Side-chain swaps in a minibinder against a Burkholderia ankyrin repeat protein

The target, an ankyrin repeat domain-containing protein from Burkholderia contaminans (possibly one domain of it): MNDNQTELNLNLLKAAEDGDVEAVKKSISEGADVRVANDIALRMASLHGNFQACDHLVYLGCDPQVVVDDKNIKEENKQWAVDFVNKRNFANKLTNDLAEPSSKAERLLSTINEDAEAPVKQSRSTRQKI

The starting binder, 70 residues long: SEKEKIKYYKDFHFKFLKPVLKNNNSEEMIKELKRVKKELGRDIEESSGEYSEELKLIYPKLQILLDYLQ

The predicted pose of the binder on its target:
């Protein structure tokens, strides 16, 4: 890692520890590696209780599970990460349920299309009327 | 003084950020980090109040660096 990249990553880490979200954004836009040293910026932000910075670091690609698994971070500071992971897991489950091909939602959509006076013939609705 | 010890440990933590970001893990650096962490642990045991809370914030930061280097 060259000296310029190291300075960019150091600026990111200082910003994360300070909770300075604008400085986090700036350092990343300048080329800092958001995941450097096993997501150390996220771990340090979590330790300092800088949860707005944590949200942004995850948005930019950090893995909140690293905080959940880090034994050096107090439970009170992990709760943000636990909640984030739970919200993400719930959202993924909902997306998967809605994506089921023969779901009730698909059948309801076909019924709504028939209210527009189009019979459904094949596997997919493309048309409306007979 | 308590202020001076807080500054010492904060400066020590900051001193090690750049080597960690370079993935530079000499045995001497690991030994020094372990020694300072042990020193900090003793100071925490002998501390109370806001001073103790300040030191307790630094301790896991040093351990995170040590875990990454090992």
């Amino acid at each position: 890692m060259n000296d310029n990249q190291t300075e960019l990553n150091l600026n990111l880490l200082k910003a994360a520890e300070d909770g300075d979200v604008e400085a986090v954004k700036k350092s990343i836009s300048e080329g800092a590696d958001v995941r450097v040293a096993n997501d150390i910026a996220l771990r340090m932000a979590s330790l300092h209780g800088n949860f707005q910075a944590c949200d942004h670091l995850v948005y930019l690609g950090c893995d909140p599970q690293v905080v959940v698994d880090d034994k050096n971070i107090k439970e009170e500071n992990k709760q943000w990460a636990v909640d984030f992971v739970n919200k993400r897991n719930f959202a993924n489950k909902l997306t998967n349920d809605l994506a089921e091909p023969s779901s009730k939602a698909e059948r309801l959509l076909s019924t709504i299309n028939e209210d527009a006076e189009a019979p459904v013939k094949q596997s997919r609705s493309t048309r409306q009327k007979i | 003084s308590e202020k001076e010890k807080i500054k010492y440990y904060k400066d020590f933590h900051f001193k090690f950020l750049k080597p960690v970001l370079k993935n530079n893990n000499s045995e001497e650096m690991i030994k020094e980090l372990k020694r300072v962490k042990k020193e900090l642990g003793r100071d925490i045991e002998e501390s109370s109040g806001e001073y103790s809370e300040e030191l307790k914030l630094i301790y896991p930061k040093l351990q995170i660096l040590l875990d990454y280097l090992q």

The binder meets the site with two helices. Helix 1 lies along the target's Thr6, Asn9, Leu10, Leu13 and Val36, with the charged Asp3, Glu7 and Lys14 alongside. Helix 3 covers the target's Ile40, Arg43, Met44, Leu47 and His48, and reaches Glu17 and the loop residues Ala37, Asn38 and Asn72.

All structures and outcomes here come from a structural model: plausible predictions, but untested. Each mutant is compared with the parent sequence, the best design so far, and its swaps are kept only if it does better.

Mutant 1. With Lys61Leu, the complex is predicted to form far less readily. The binder's Lys61 makes a salt bridge to the target's Glu17 and a hydrogen bond to His48, while packing against Met44. Leucine touches the target's Met44 and Leu47 but can make neither polar bond, which probably explains the loss.

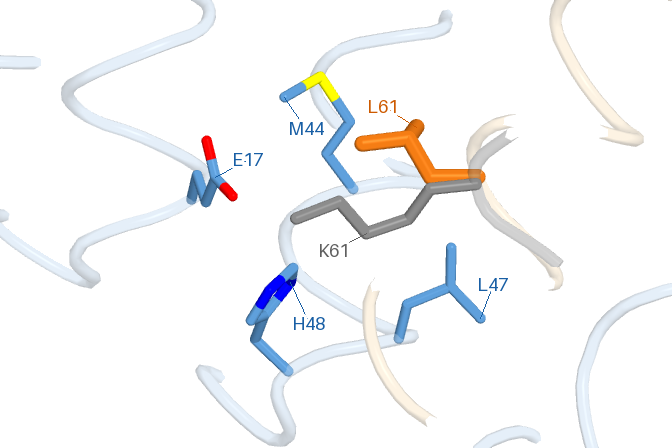
Lys61Leu, with the old side chain in gray, the new one in orange and the target's Glu17, Met44, Leu47 and His48 in blue. These views use one predicted model apiece and draw its polar contacts as dashes; the text counts only contacts that most of the models share.

Mutant 2. Predicted affinity after Phe14Tyr/Leu17Met is essentially unchanged. The binder's ring at 14 trades packing against the target's Lys14 for a hydrogen bond to Glu17, and methionine covers the target's Leu10 and Leu13 just as leucine does. A salt bridge also appears between binder Asp67 and target Lys71, with no net benefit.

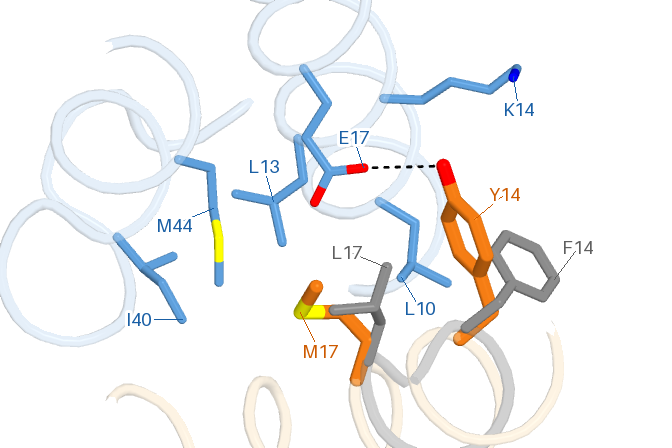
Phe14Tyr/Leu17Met among the target's Leu10, Leu13, Lys14 and Glu17.

Mutant 3. Lys18Thr is expected to strengthen binding. Lysine packs against the target's Thr6 and pairs with Glu7, whereas threonine only grazes Thr6 and Leu10. Meanwhile binder Leu21 gains target Leu13, and binder Ile64 loses target Met44. A shorter side chain may let helix 1 settle better, outweighing an exposed salt bridge. This mutant becomes the parent sequence.

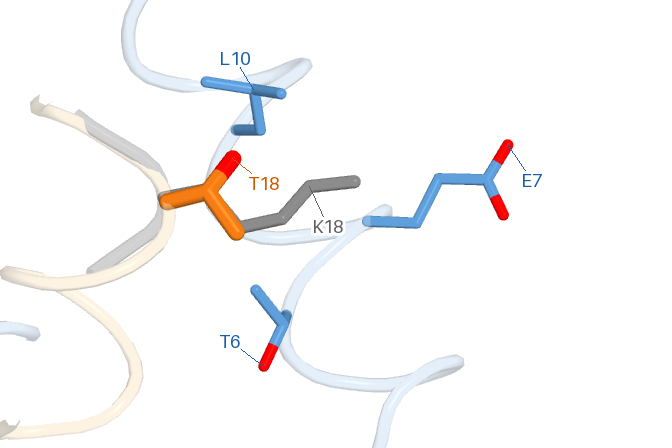
Lys18Thr beside the target's Thr6, Glu7 and Leu10.

Mutant 4. With Leu21Val/Ile64Met, the modelled complex forms less readily. The smaller valine loses the target's Leu10 and Leu13 and picks up Thr6. Methionine gives up the target's Ile40 and Asp70 and reaches Ile73. Both helices lose nonpolar contacts, so either swap could be responsible.

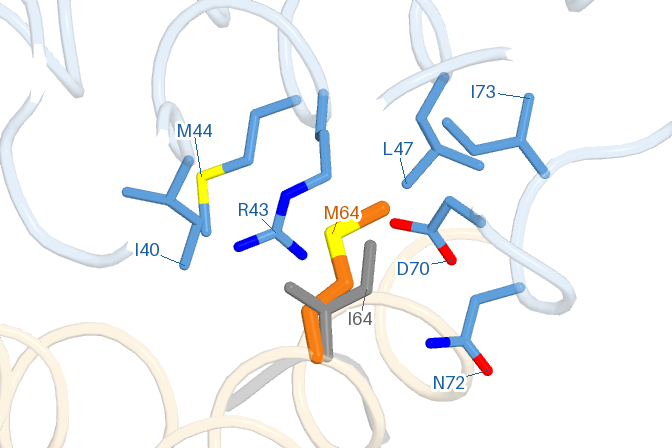
Ile64Met with the target's Ile40, Arg43, Leu47, Asp70, Asn72 and Ile73.

Mutant 5. Computed affinity after Ile64Met alone is reduced. Isoleucine nestles among the target's Ile40, Arg43, Leu47, Asp70 and Asn72; methionine keeps Ile40 and Arg43 but exchanges the rest for Ile73. Both side chains are hydrophobic, so the compact, branched shape seems to be what matters.

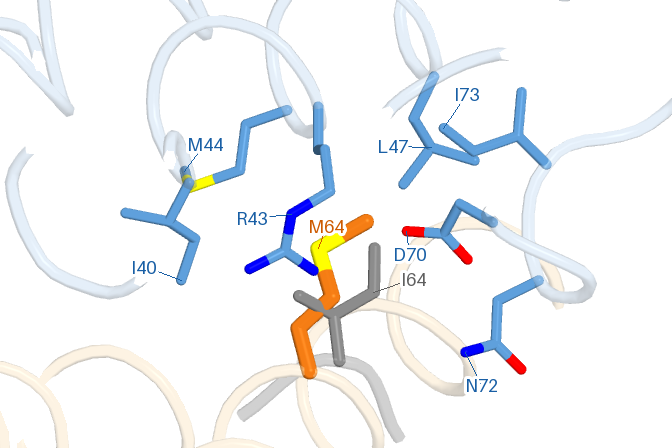
Ile64Met near the target's Ile40, Arg43, Leu47 and Ile73.

Mutant 6. Phe14Tyr on its own is predicted to weaken binding. The ring moves from the target's Lys14 to Leu10, and the hydrogen bond seen in mutant 2 is absent. These contacts do not clearly explain the drop.

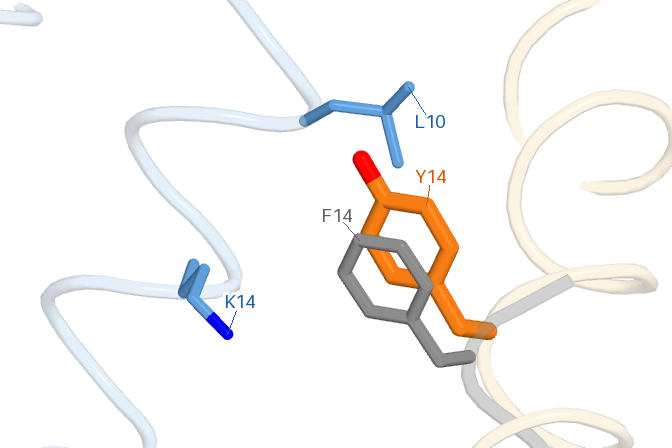
Phe14Tyr next to the target's Leu10 and Lys14.

Mutant 7. With Glu54Gln/Ile64Met, the complex is expected to form less readily. Neither side chain at 54 holds a steady contact with the target. Met64 again loses the target's Leu47, Asp70 and Asn72, and binder Tyr68 slips off target Asn38. Given mutant 5, the methionine is the likely cause.

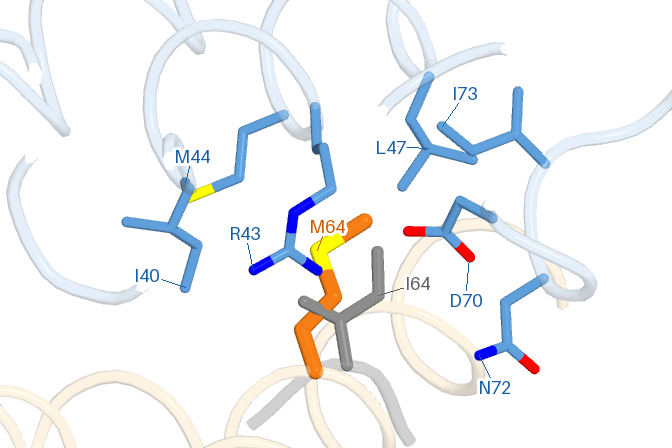
Ile64Met amid the target's Ile40, Arg43, Leu47, Asp70 and Asn72.

Mutant 8. Modelled affinity after Lys10Leu stays about the same. Binder position 10 has no lasting contact with the target before or after. Small shifts elsewhere appear to cancel: binder His13 engages the target's Glu17 and Met44, and binder Ile64 regains Met44, but binder Leu21 loses target Leu13.

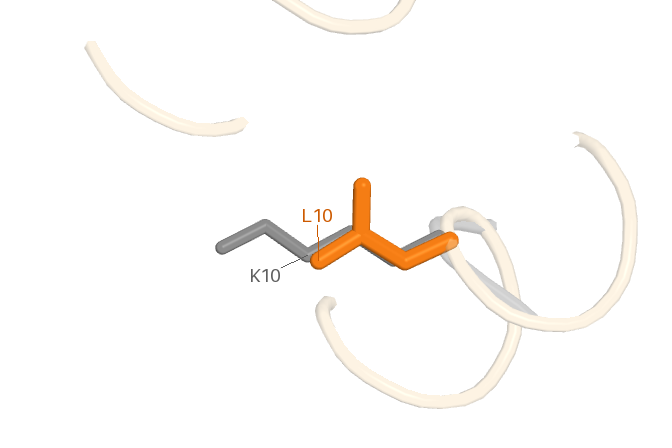
Lys10Leu, with no target residue close enough to draw.

Mutant 9. His13Phe weakens binding in the model. Histidine only brushes the target's Glu17 and Met44, while phenylalanine packs against Met44, and binder Phe14 comes to rest on target Glu17. Extra packing evidently need not help; perhaps nonpolar rings crowding a carboxylate cost more than they return.

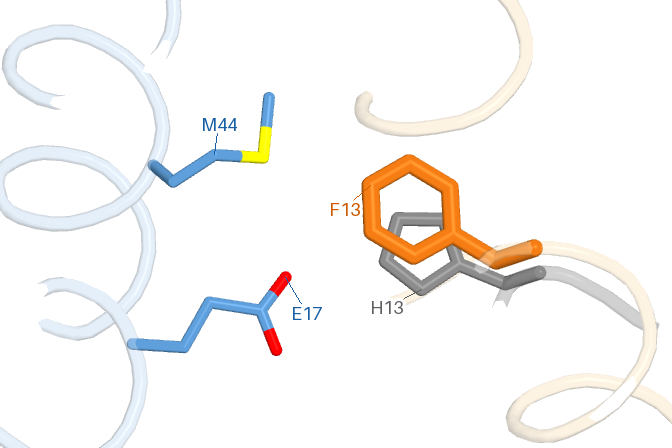
His13Phe facing the target's Glu17 and Met44.

Mutant 10. With Leu17Glu, the complex is predicted to form much less readily. The binder's leucine covers the target's Leu10 and Leu13. Glutamate keeps only Leu13 and brings a negative charge close to the target's own Glu17. The binder also loses its Lys61 salt bridge and the packing of Phe14 and Leu57. Repulsion and the cost of burying a charge probably unsettle both helices.

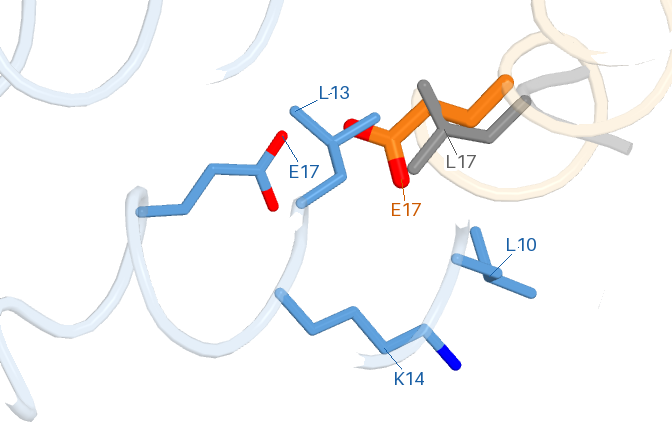
Leu17Glu with the target's Leu10, Leu13, Lys14 and Glu17.

Mutant 11. Expected affinity after Thr18Gln is sharply reduced. Glutamine packs against the target's Thr6 and Leu10, which threonine only skims, so lost contacts cannot be the reason. Since lysine also does worse than threonine, this spot may have little room for a long side chain.

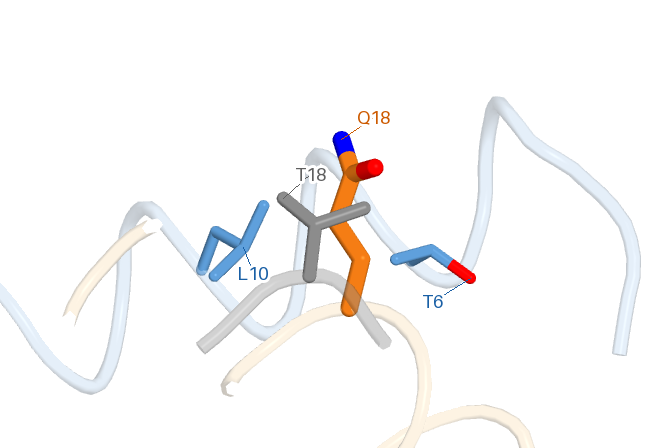
Thr18Gln against the target's Thr6 and Leu10.

Mutant 12. Phe16Gln is computed to weaken binding greatly. The binder's Phe16 makes no steady contact with the target, yet without it the model cannot place the binder reliably. The ring may support the binder's own fold, though the interface contacts cannot confirm this.

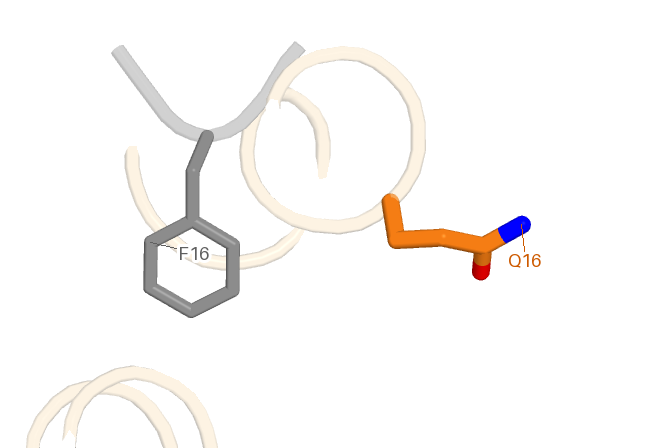
Phe16Gln laid onto the parent sequence's pose, with no target residue near enough to draw.

Mutant 13. With Lys5Ile/Pro19Lys, the modelled complex forms more readily. Neither position touches the target steadily, before or after, but binder Thr18 now packs against target Leu10 and binder Leu65 against target Ile40. Proline disrupts helical hydrogen bonding, so removing it may steady helix 1, although the two swaps cannot be credited separately. Both pass into the new parent sequence.

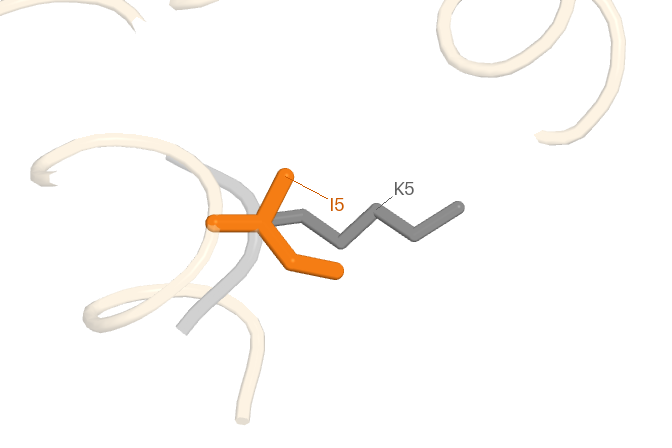
Lys5Ile, with no target residue nearby to draw.

Mutant 14. Predicted affinity after Phe14Asn/Asp67Ala is reduced. Asparagine gives up the ring's contact with the target's Leu10, and alanine cannot make aspartate's hydrogen bond to the target's Asn72. The binder's Pro60 and Ile64 also lose contacts with that same target loop. Either swap, or both, may account for the result.

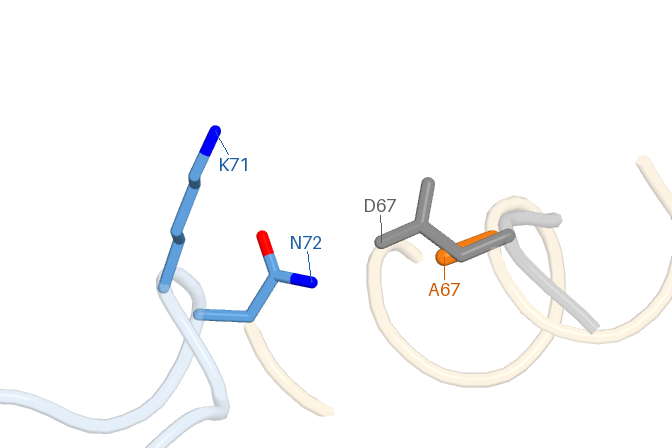
Asp67Ala by the target's Lys71 and Asn72.

Mutant 15. Phe14Tyr, now made in the current parent sequence, is expected to leave binding about as it is. Both rings rest on the target's Leu10, and the hydroxyl adds no bond to the target. Comparison with mutant 6 suggests that a swap's effect depends on the sequence around it.

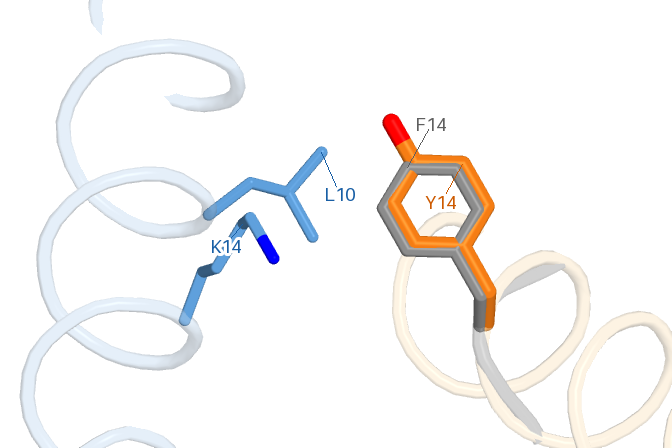
Phe14Tyr alongside the target's Leu10 and Lys14.

Mutant 16. With Leu21Val/Ile64Tyr, the complex is predicted to form far less readily. No trustworthy pose emerges, so there are no new contacts to read. Valine may underfill the patch formed by the target's Asn9, Leu10, Leu13 and Val36, and tyrosine may be too bulky for isoleucine's pocket; their shares are unknown.

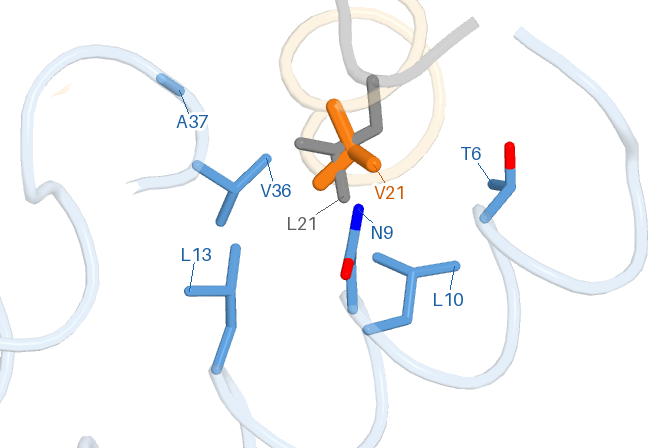
Leu21Val near the target's Asn9, Leu10, Leu13 and Val36.

Mutant 17. Computed affinity after His13Lys/Leu57Ser is reduced. Lysine forms a salt bridge with the target's Glu17, which histidine only brushes, but serine abandons leucine's packing against the target's His48. Binder Pro60 also loses target Asn72. The lost packing may outweigh a second partner for Glu17, though neither swap is tested alone.

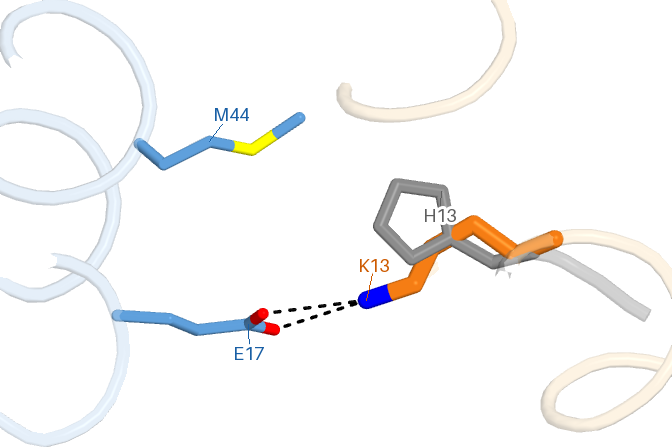
His13Lys with the target's Glu17 and Met44.

The best design overall is mutant 13, which carries Lys5Ile/Lys18Thr/Pro19Lys and is predicted to bind better than the starting binder, with a confidently modelled interface: SEKEIIKYYKDFHFKFLTKVLKNNNSEEMIKELKRVKKELGRDIEESSGEYSEELKLIYPKLQILLDYLQ

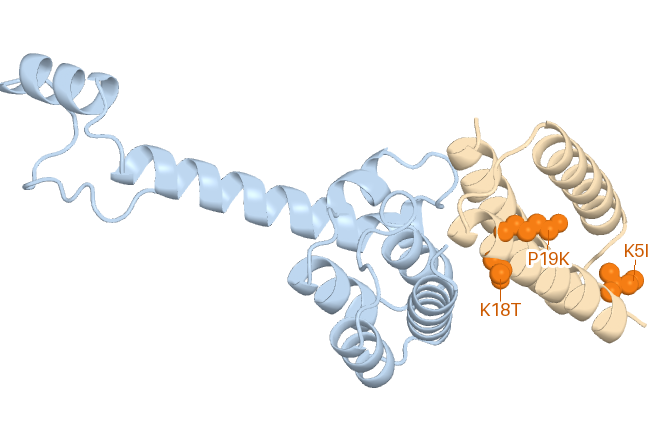
The final complex, with the target in pale blue, the binder in pale orange and the side chains that differ from the start as orange spheres.

On helix 1, the predictions favor hydrophobic side chains at binder positions 17 and 21, over the target's Leu10 and Leu13, and a short residue such as threonine at 18. Phenylalanine suits 14, where tyrosine brings no gain. Binder Lys22 pairs with target Asp3, although it is never varied.

On helix 3, they favor lysine at 61, bonded to the target's Glu17 and His48, and isoleucine at 64, fitted among the target's Ile40, Arg43 and Leu47. Leucine at 57 against target His48 and aspartate at 67 against target Asn72 look worth keeping, though the evidence comes only from paired swaps.

The predictions disfavor a negative charge at binder position 17, long side chains at 18, phenylalanine at 13, leucine at 61, and methionine or probably tyrosine at 64. Away from the interface, they favor keeping Phe16, and having Ile5 together with Lys19 in place of the original lysine and proline.